The target, the serine-protein kinase RsbW from Desulfovibrionaceae: MDEVVVLRLSNQLPELDRLAEAVEAFGERHGFPRKTVYQLRLVLDELLTNVISYGFSDNKDHEIEVEIRLAGSQLQFRIEDDAAPFDPLRVDSPDLTTTVEDRAIGGLGIHLVRKLMDSVHYERRDDKNRLFLEKTIS

The starting binder, a nanobody: QLQLVESGGGLVQAGGSLRLSCTASGSSPVMGWFRQGPGKEREFVAVISYYGEFTFYVDSVKGRFTISRDNAKNTLYLQMNSLKSEDTAVYYCAAMLTLSSRYPYWGKGTRVTVSS

This is the structural model for those sequences.
């Protein structure tokens, strides 16, 4: 069954719980394997953590839009935000200089995303970052 | 609060092998190993996703170390072969929700000493 879900999230880390719930519910409605749902949650958490943690400098409320679309076996995501321009696909090497326990492993997350998704595309348009992901569900 | 306990460290001669273990009190989507050598900052060693479909190693250990996990036991492993003196460090188990997470849970570490 085809379905489209649109989530509008604030630029706050607790909003990742809302995203996780939506992905779990979407996977359950469509009978996705448990492994698939886990991988989708990991990909989306990785991307949204980056946007929320690094994308906004003005301490204002901002909106991140996540569209989840299933058509046949093709799953598509569109993630849209009004953060400063940032193309996560332009990161060529992980930053392995992580030194203290409160730091992320720089740049490694996008390599995980590319491993788990069939395609990933970025564009900057109308002062928004737009990231598109696709995966065929088997 | 996730608890992590490392074991398996010890003294080993260069060229030898050790297997480190880390038992977690619950599951985590991403687990990894870090190490801190004498007088150095803690550095990344290896990371693995829940189903093992994504692994990544720092170049200095690639081909010598193998990260794995047994999710039924909530246990992370690091098989270390062809050990070198520069591998001497305290090895820390880490658990995180994502690779970009700023606040991983850490174990207390297990010491590995490689003698020449």
């Amino acid at each position: 069954m085809d379905e489209v879900v649109v989530l509008r999230l604030s630029n706050q880390l607790p909003e990742l719980d809302r995203l996780a719930e939506a992905v779990e519910a979407f996977g359950e409605r469509h009978g996705f394997p448990r492994k698939t749902v886990y991988q989708l949650r990991l990909v989306l958490d990785e991307l949204l953590t980056n946007v929320i943690s690094y994308g906004f400098s003005d301490n204002k409320d901002h909106e991140i839009e996540v569209e989840i679309r299933l058509a046949g076996s093709q799953l598509q995501f569109r993630i849209e935000d009004d953060a400063a321009p940032f193309d996560p696909l332009r990161v060529d090497s992980p930053d392995l200089t992580t030194t203290v326990e409160d730091r992320a492993i720089g740049g490694l997350g996008i390599h995980l995303v590319r491993k788990l998704m069939d395609s990933v595309h970025y564009e900057r348009r109308d002062d928004k970052n737009r990231l598109f992901l696709e995966k065929t569900i088997s | 609060q996730l608890q992590l306990v490392e074991s398996g460290g010890g003294l080993v001669q260069a060229g030898g092998s050790l297997r480190l273990s880390c038992t977690a009190s619950g599951s985590s989507p991403v687990m990894g190993w870090f190490r801190q050598g004498p007088g150095k900052e803690r550095e990344f060693v290896a990371v693995i996703s829940y189903y093992g479909e994504f692994t990544f190693y720092v170049d200095s250990v690639k081909g010598r170390f193998t990260i794995s996990r047994d999710n039924a036991k909530n246990t992370l492993y690091l098989q270390m072969n062809s050990l070198k003196s520069e591998d001497t460090a305290v090895y820390y188990c880490a658990a995180m929700l994502t690779l970009s997470s700023r606040y991983p849970y850490w174990g207390k570490g297990t010491r590995v000493t490689v003698s020449s």

The site on the target is mostly helical. It includes a stretch bearing K35, Y38 and Q39, the acidic residues D17, D45 and E46, and a largely nonpolar face around L108, H111 and L112. Loops contribute P94, L96, A104 and I105. Numbering runs sequentially along each chain, without an antibody scheme.

All structures and binding changes here come from computational prediction, with nothing measured at the bench. Each candidate makes one substitution in the working design, the best binder so far, and is compared with it.

What happens if we change F to R at position 54 of the binder?

Result: The substitution is predicted to destabilize the complex greatly. The phenylalanine rests against target H111, L112 and K115, whereas with arginine the binder cannot be placed reliably. A positive charge is probably ill suited to a patch bounded by a leucine and a lysine.

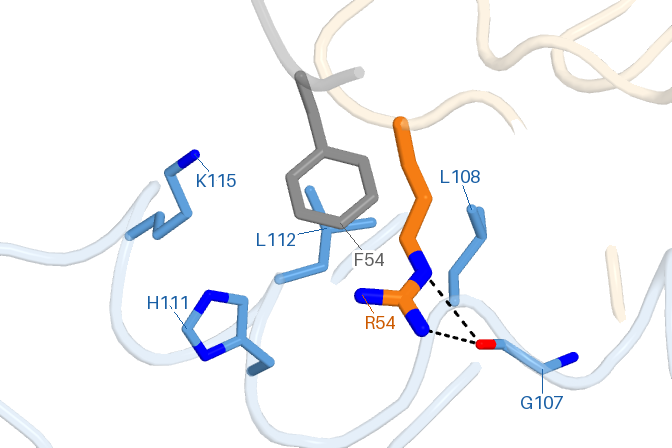
F to R at position 54, with the old side chain gray, the new one orange, and target residues including H111, L112 and K115 blue. The close-ups each come from a single predicted structure, whose polar contacts are dashed; a bond that most other predictions lack is treated as absent in the text.

How does S to E at position 101 fare?

Result: Predicted stability is about the same. The serine only grazes target R103 and A104. The glutamate forms a hydrogen bond with A104, but between backbones, making no direct use of its charge. Ties are not carried forward, so serine stays.

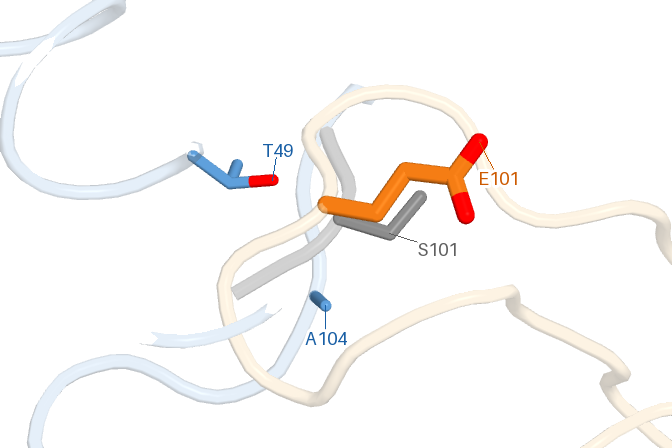
S to E at position 101, with target T49 and A104.

What about P to N at position 29?

Result: No appreciable change is predicted. Proline brushes target Y38 and L42, while asparagine lies against Y38 and makes a backbone hydrogen bond with it. Contacts with target A104 and T49 appear elsewhere, so added contacts need not mean a better design.

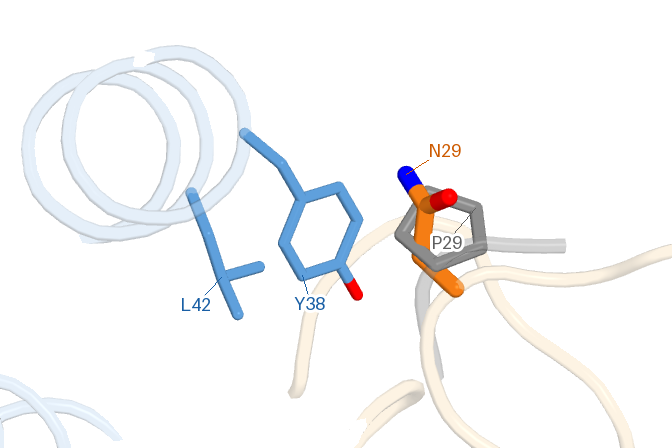
P to N at position 29, beside target Y38 and L42.

And P to K at position 29?

Result: This candidate is predicted to be about as stable as the working design. Lysine reaches target Y38, R41 and L42 and forms a salt bridge with D45. Repulsion from the nearby positive R41 may cancel that attraction.

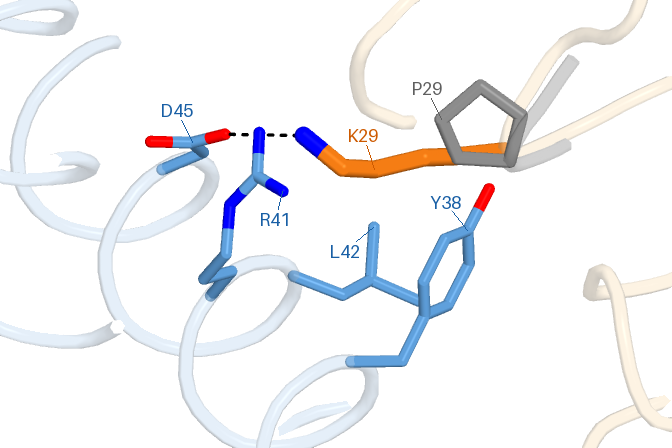
P to K at position 29, with target Y38, R41, L42 and D45.

What follows from E to D at position 53?

Result: It is predicted to stabilize the complex, and this candidate becomes the working design. Aspartate keeps the hydrogen bond to target Q39 and the contact with L116, and now also lies against K35. Elsewhere, binder F34 and M96 meet target A104, while binder L99 leaves target G109. The shorter acid plausibly fits better beside the lysine.

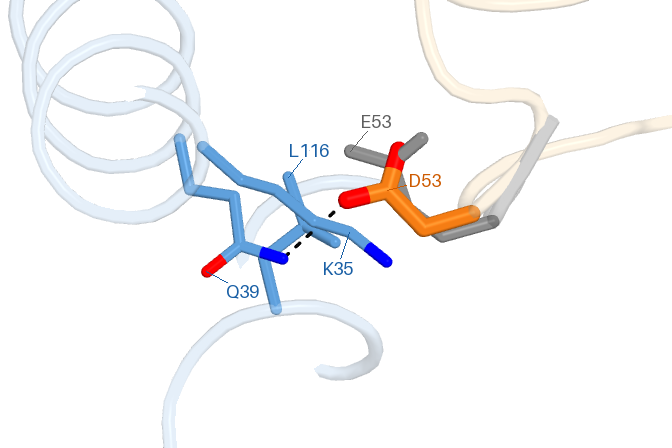
E to D at position 53, among target K35, Q39 and L116.

Suppose we change S to K at position 101?

Result: Lysine is predicted to destabilize the complex. In the current working design, the serine shares a backbone hydrogen bond with target A104. Lysine loses it and merely skims target T49, and binder F34 and M96 also part from A104. Since glutamate is tolerated here, positive charge is a likelier cause than size.

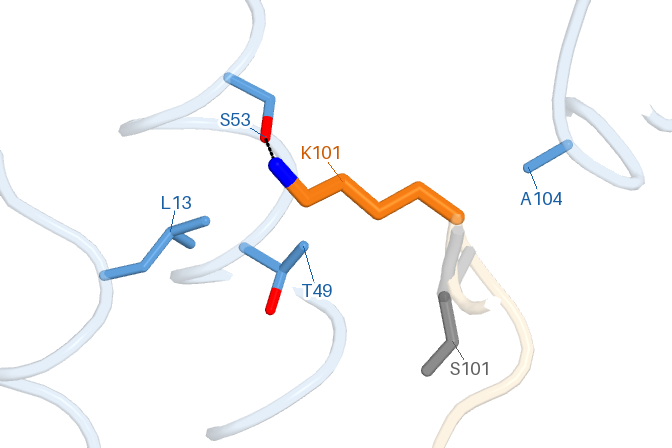
S to K at position 101, with target T49, S53 and A104.

What does Y to A at position 50 do?

Result: A large destabilization is predicted. The tyrosine sits against target Y38 and makes a backbone hydrogen bond with it. Alanine still touches Y38 but lacks the bond, and offers only a methyl group in place of a ring. This candidate alone cannot tell us which loss matters.

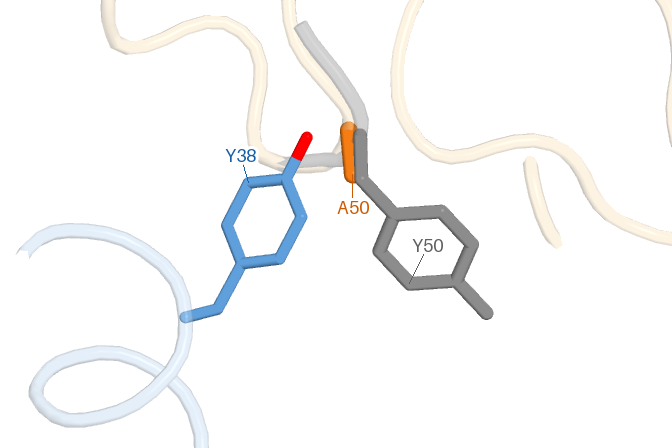
Y to A at position 50, beside target Y38.

How about Y to W at position 50?

Result: Predicted stability holds steady. Tryptophan also lacks the hydrogen bond while staying against target Y38. That suggests the bond is dispensable and that what alanine misses is a broad aromatic surface.

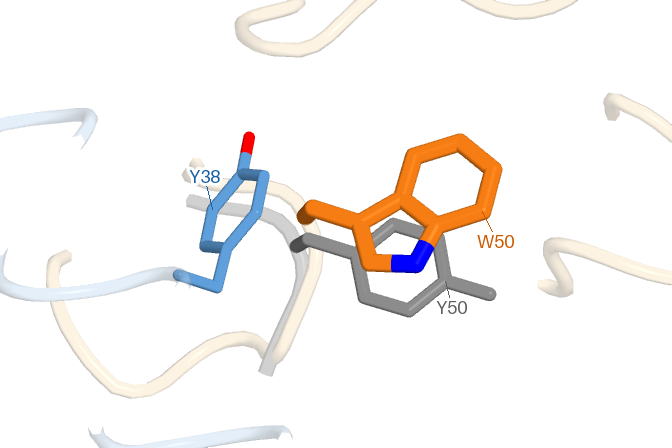
Y to W at position 50, beside target Y38.

Where does S to I at position 49 lead?

Result: The substitution is predicted to destabilize the complex severely. Serine has only a glancing contact with target L42, whereas isoleucine meets target L112 and the binder shifts. Binder D53 gains a salt bridge with target K35, but binder F44, D53 and F56 lose target I105, L116 and L96, respectively. The branched side chain seems too bulky for the original fit.

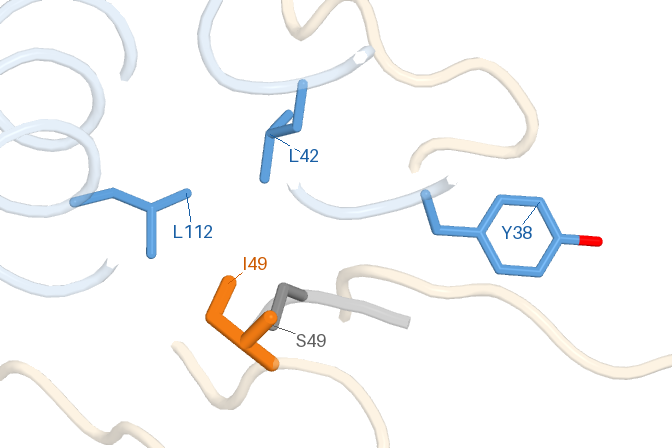
S to I at position 49, with target Y38, L42 and L112.

What should we expect from M to R at position 96?

Result: The prediction is essentially unchanged. Methionine's contact with target A104 gives way to a salt bridge with target D45 and packing against I105. The binder shifts, gaining some contacts and losing others, including that of its T98 with D45. These changes may simply balance.

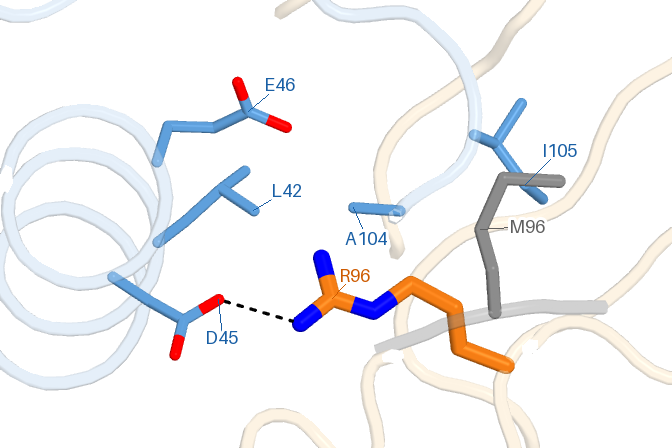
M to R at position 96, with target D45, A104 and I105.

What if we change F to M at position 54?

Result: Methionine is predicted to destabilize the complex greatly. The phenylalanine nestles among target L108, H111, L112 and K115, and its replacement yields no trustworthy bound arrangement. Taken with the arginine candidate, this suggests that the patch needs the flat, rigid ring, and that being nonpolar is not enough.

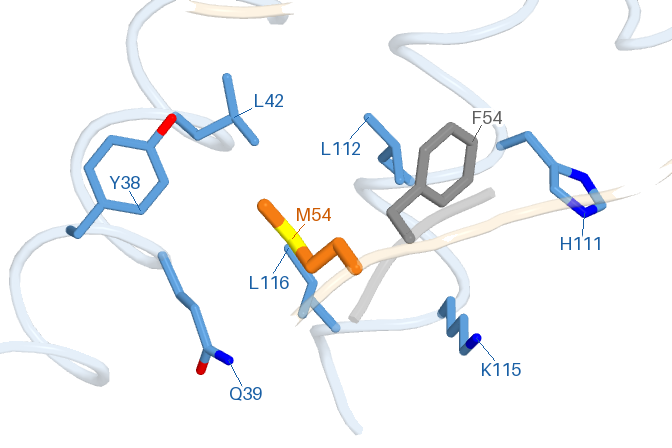
F to M at position 54, with target residues including H111, L112 and K115.

How does the complex respond to Y to N at position 51?

Result: Strong destabilization is predicted. Tyrosine lies against target K35 and Y38. With asparagine the binder's placement is too uncertain for us to read contacts, but a short amide presumably cannot cover a lysine's carbon chain and an aromatic ring as tyrosine does.

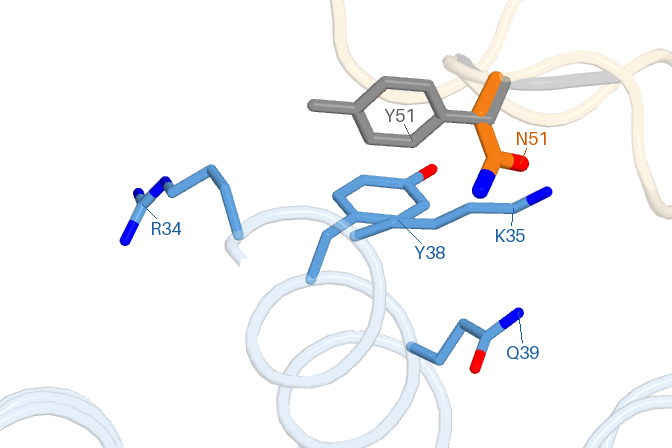
Y to N at position 51, overlaid on the working design's pose, with target R34, K35, Y38 and Q39.

What comes of L to R at position 97?

Result: Arginine is predicted to stabilize the complex and joins D53 in the working design. Leucine hardly reaches target L42, while arginine lies along target L16 and forms salt bridges with D17 and D45. Target R41 is close, as it is for lysine at binder position 29, but here the surrounding acids apparently outweigh the repulsion. Binder L99 also gains packing against target E46 and G109.

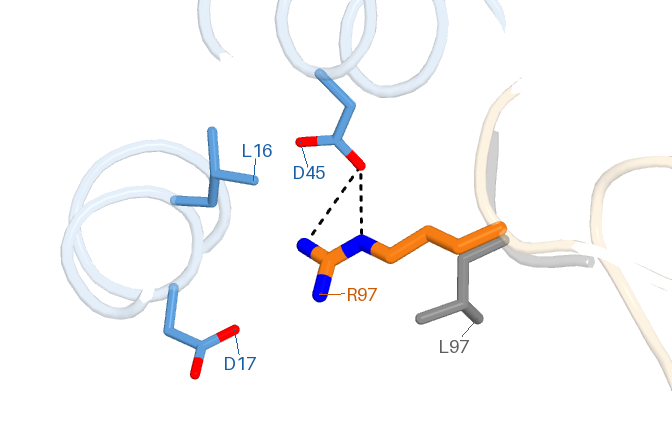
L to R at position 97, with target L16, D17 and D45.

And what of P to Y at position 104?

Result: This substitution is predicted to stabilize the complex and is carried forward. Its own contacts do not explain why, since proline only grazes target D102 and tyrosine only grazes target A104 and I105. The effect may be indirect: binder F34, E41 and T98 gain contacts with target V100, T99 and T49, respectively, although binder L99 loses its backbone hydrogen bond with I105.

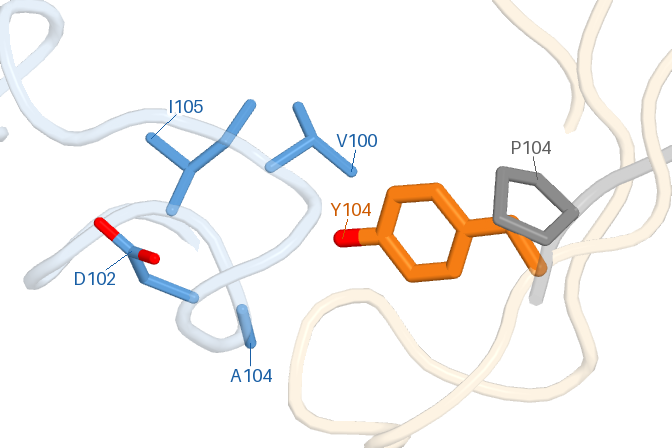
P to Y at position 104, with target V100, D102, A104 and I105.

What happens with S to F at position 100?

Result: Phenylalanine is predicted to destabilize the complex sharply. Serine makes backbone hydrogen bonds with target E46 and Y54, and its hydroxyl also bonds to E46. The ring touches target N50, Y54 and G106 but keeps none of those bonds, and binder E41 and F56 lose contacts too. Nonpolar bulk appears a poor exchange for a close polar network.

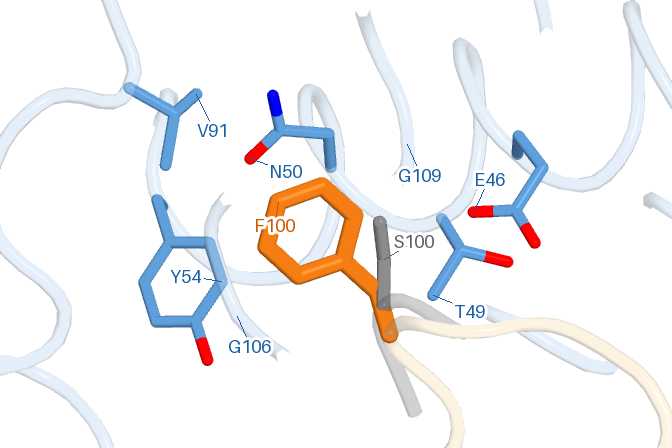
S to F at position 100, with target residues including E46, N50, Y54 and G106.

How does F to V at position 56 compare?

Result: It leaves predicted stability about where it is. Valine retains target L96 and L108 while giving up P94 and H111, and binder E41 gains a hydrogen bond to target T99. The ring's extra reach seems unnecessary here.

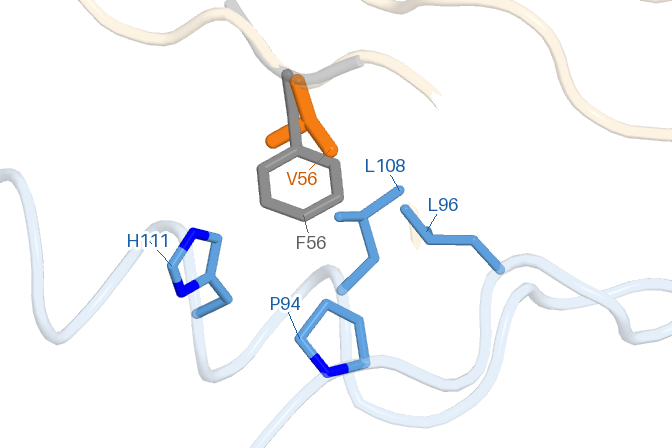
F to V at position 56, with target P94, L96, L108 and H111.

What is the effect of S to M at position 101?

Result: The substitution is predicted to be neutral. In this working design, serine and methionine alike only skim target T49, Y54 and A104. Tolerance of a long, uncharged side chain fits the idea that lysine's trouble here is its charge.

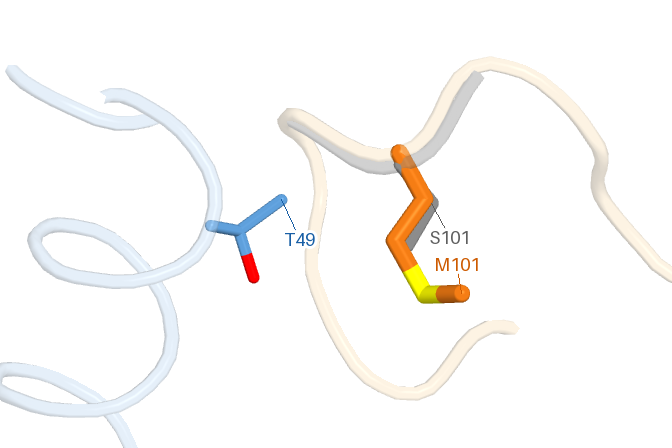
S to M at position 101, near target T49.

What about F to Q at position 56?

Result: Little difference is predicted, and phenylalanine stays. Glutamine loses target P94, keeps L96 and L108, and hydrogen bonds to H111. Elsewhere, binder S100 gains a hydrogen bond to target N50, and binder L99 loses packing against target E46. Every residue tried at position 56 reaches the target's L96 and L108, which may be all that is needed.

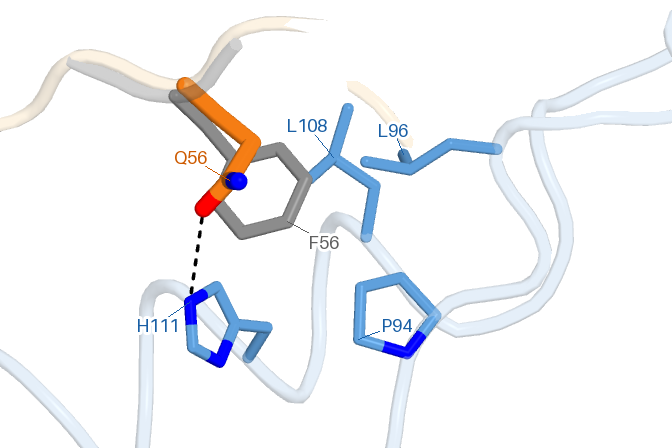
F to Q at position 56, with target P94, L96, L108 and H111.

The best design overall carries E to D at position 53, L to R at position 97 and P to Y at position 104. Together they are predicted to stabilize the complex greatly relative to the start, and the interface is modelled with confidence.

Its sequence: QLQLVESGGGLVQAGGSLRLSCTASGSSPVMGWFRQGPGKEREFVAVISYYGDFTFYVDSVKGRFTISRDNAKNTLYLQMNSLKSEDTAVYYCAAMRTLSSRYYYWGKGTRVTVSS

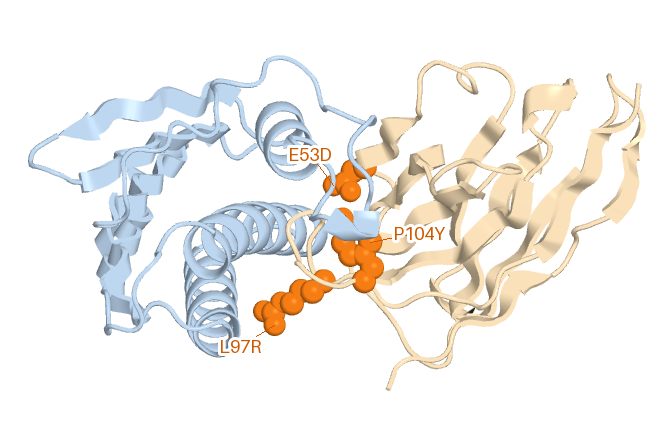
The whole final complex, with the target pale blue, the binder pale orange, and the side chains that differ from the start as orange spheres.

So what does this target want from a binder? The predictions favor aromatic rings at binder positions 50, 51 and 54: tyrosine or tryptophan at 50 against target Y38, tyrosine at 51 against target K35 and Y38, and phenylalanine at 54 on the face around target L112. They also favor well-placed polar groups, with aspartate at 53 beside target K35 and Q39, arginine at 97 reaching target D17 and D45, and serine at 100 bonded to target E46. Tyrosine is preferred to proline at 104, perhaps through contacts elsewhere.

Binder positions 29, 56 and 96 tolerate the substitutions tried without gaining from them, even where a salt bridge forms. The predictions argue against removing the rings at 50, 51 or 54, replacing the small serines at 49 or 100 with bulky nonpolar residues, and putting lysine at 101.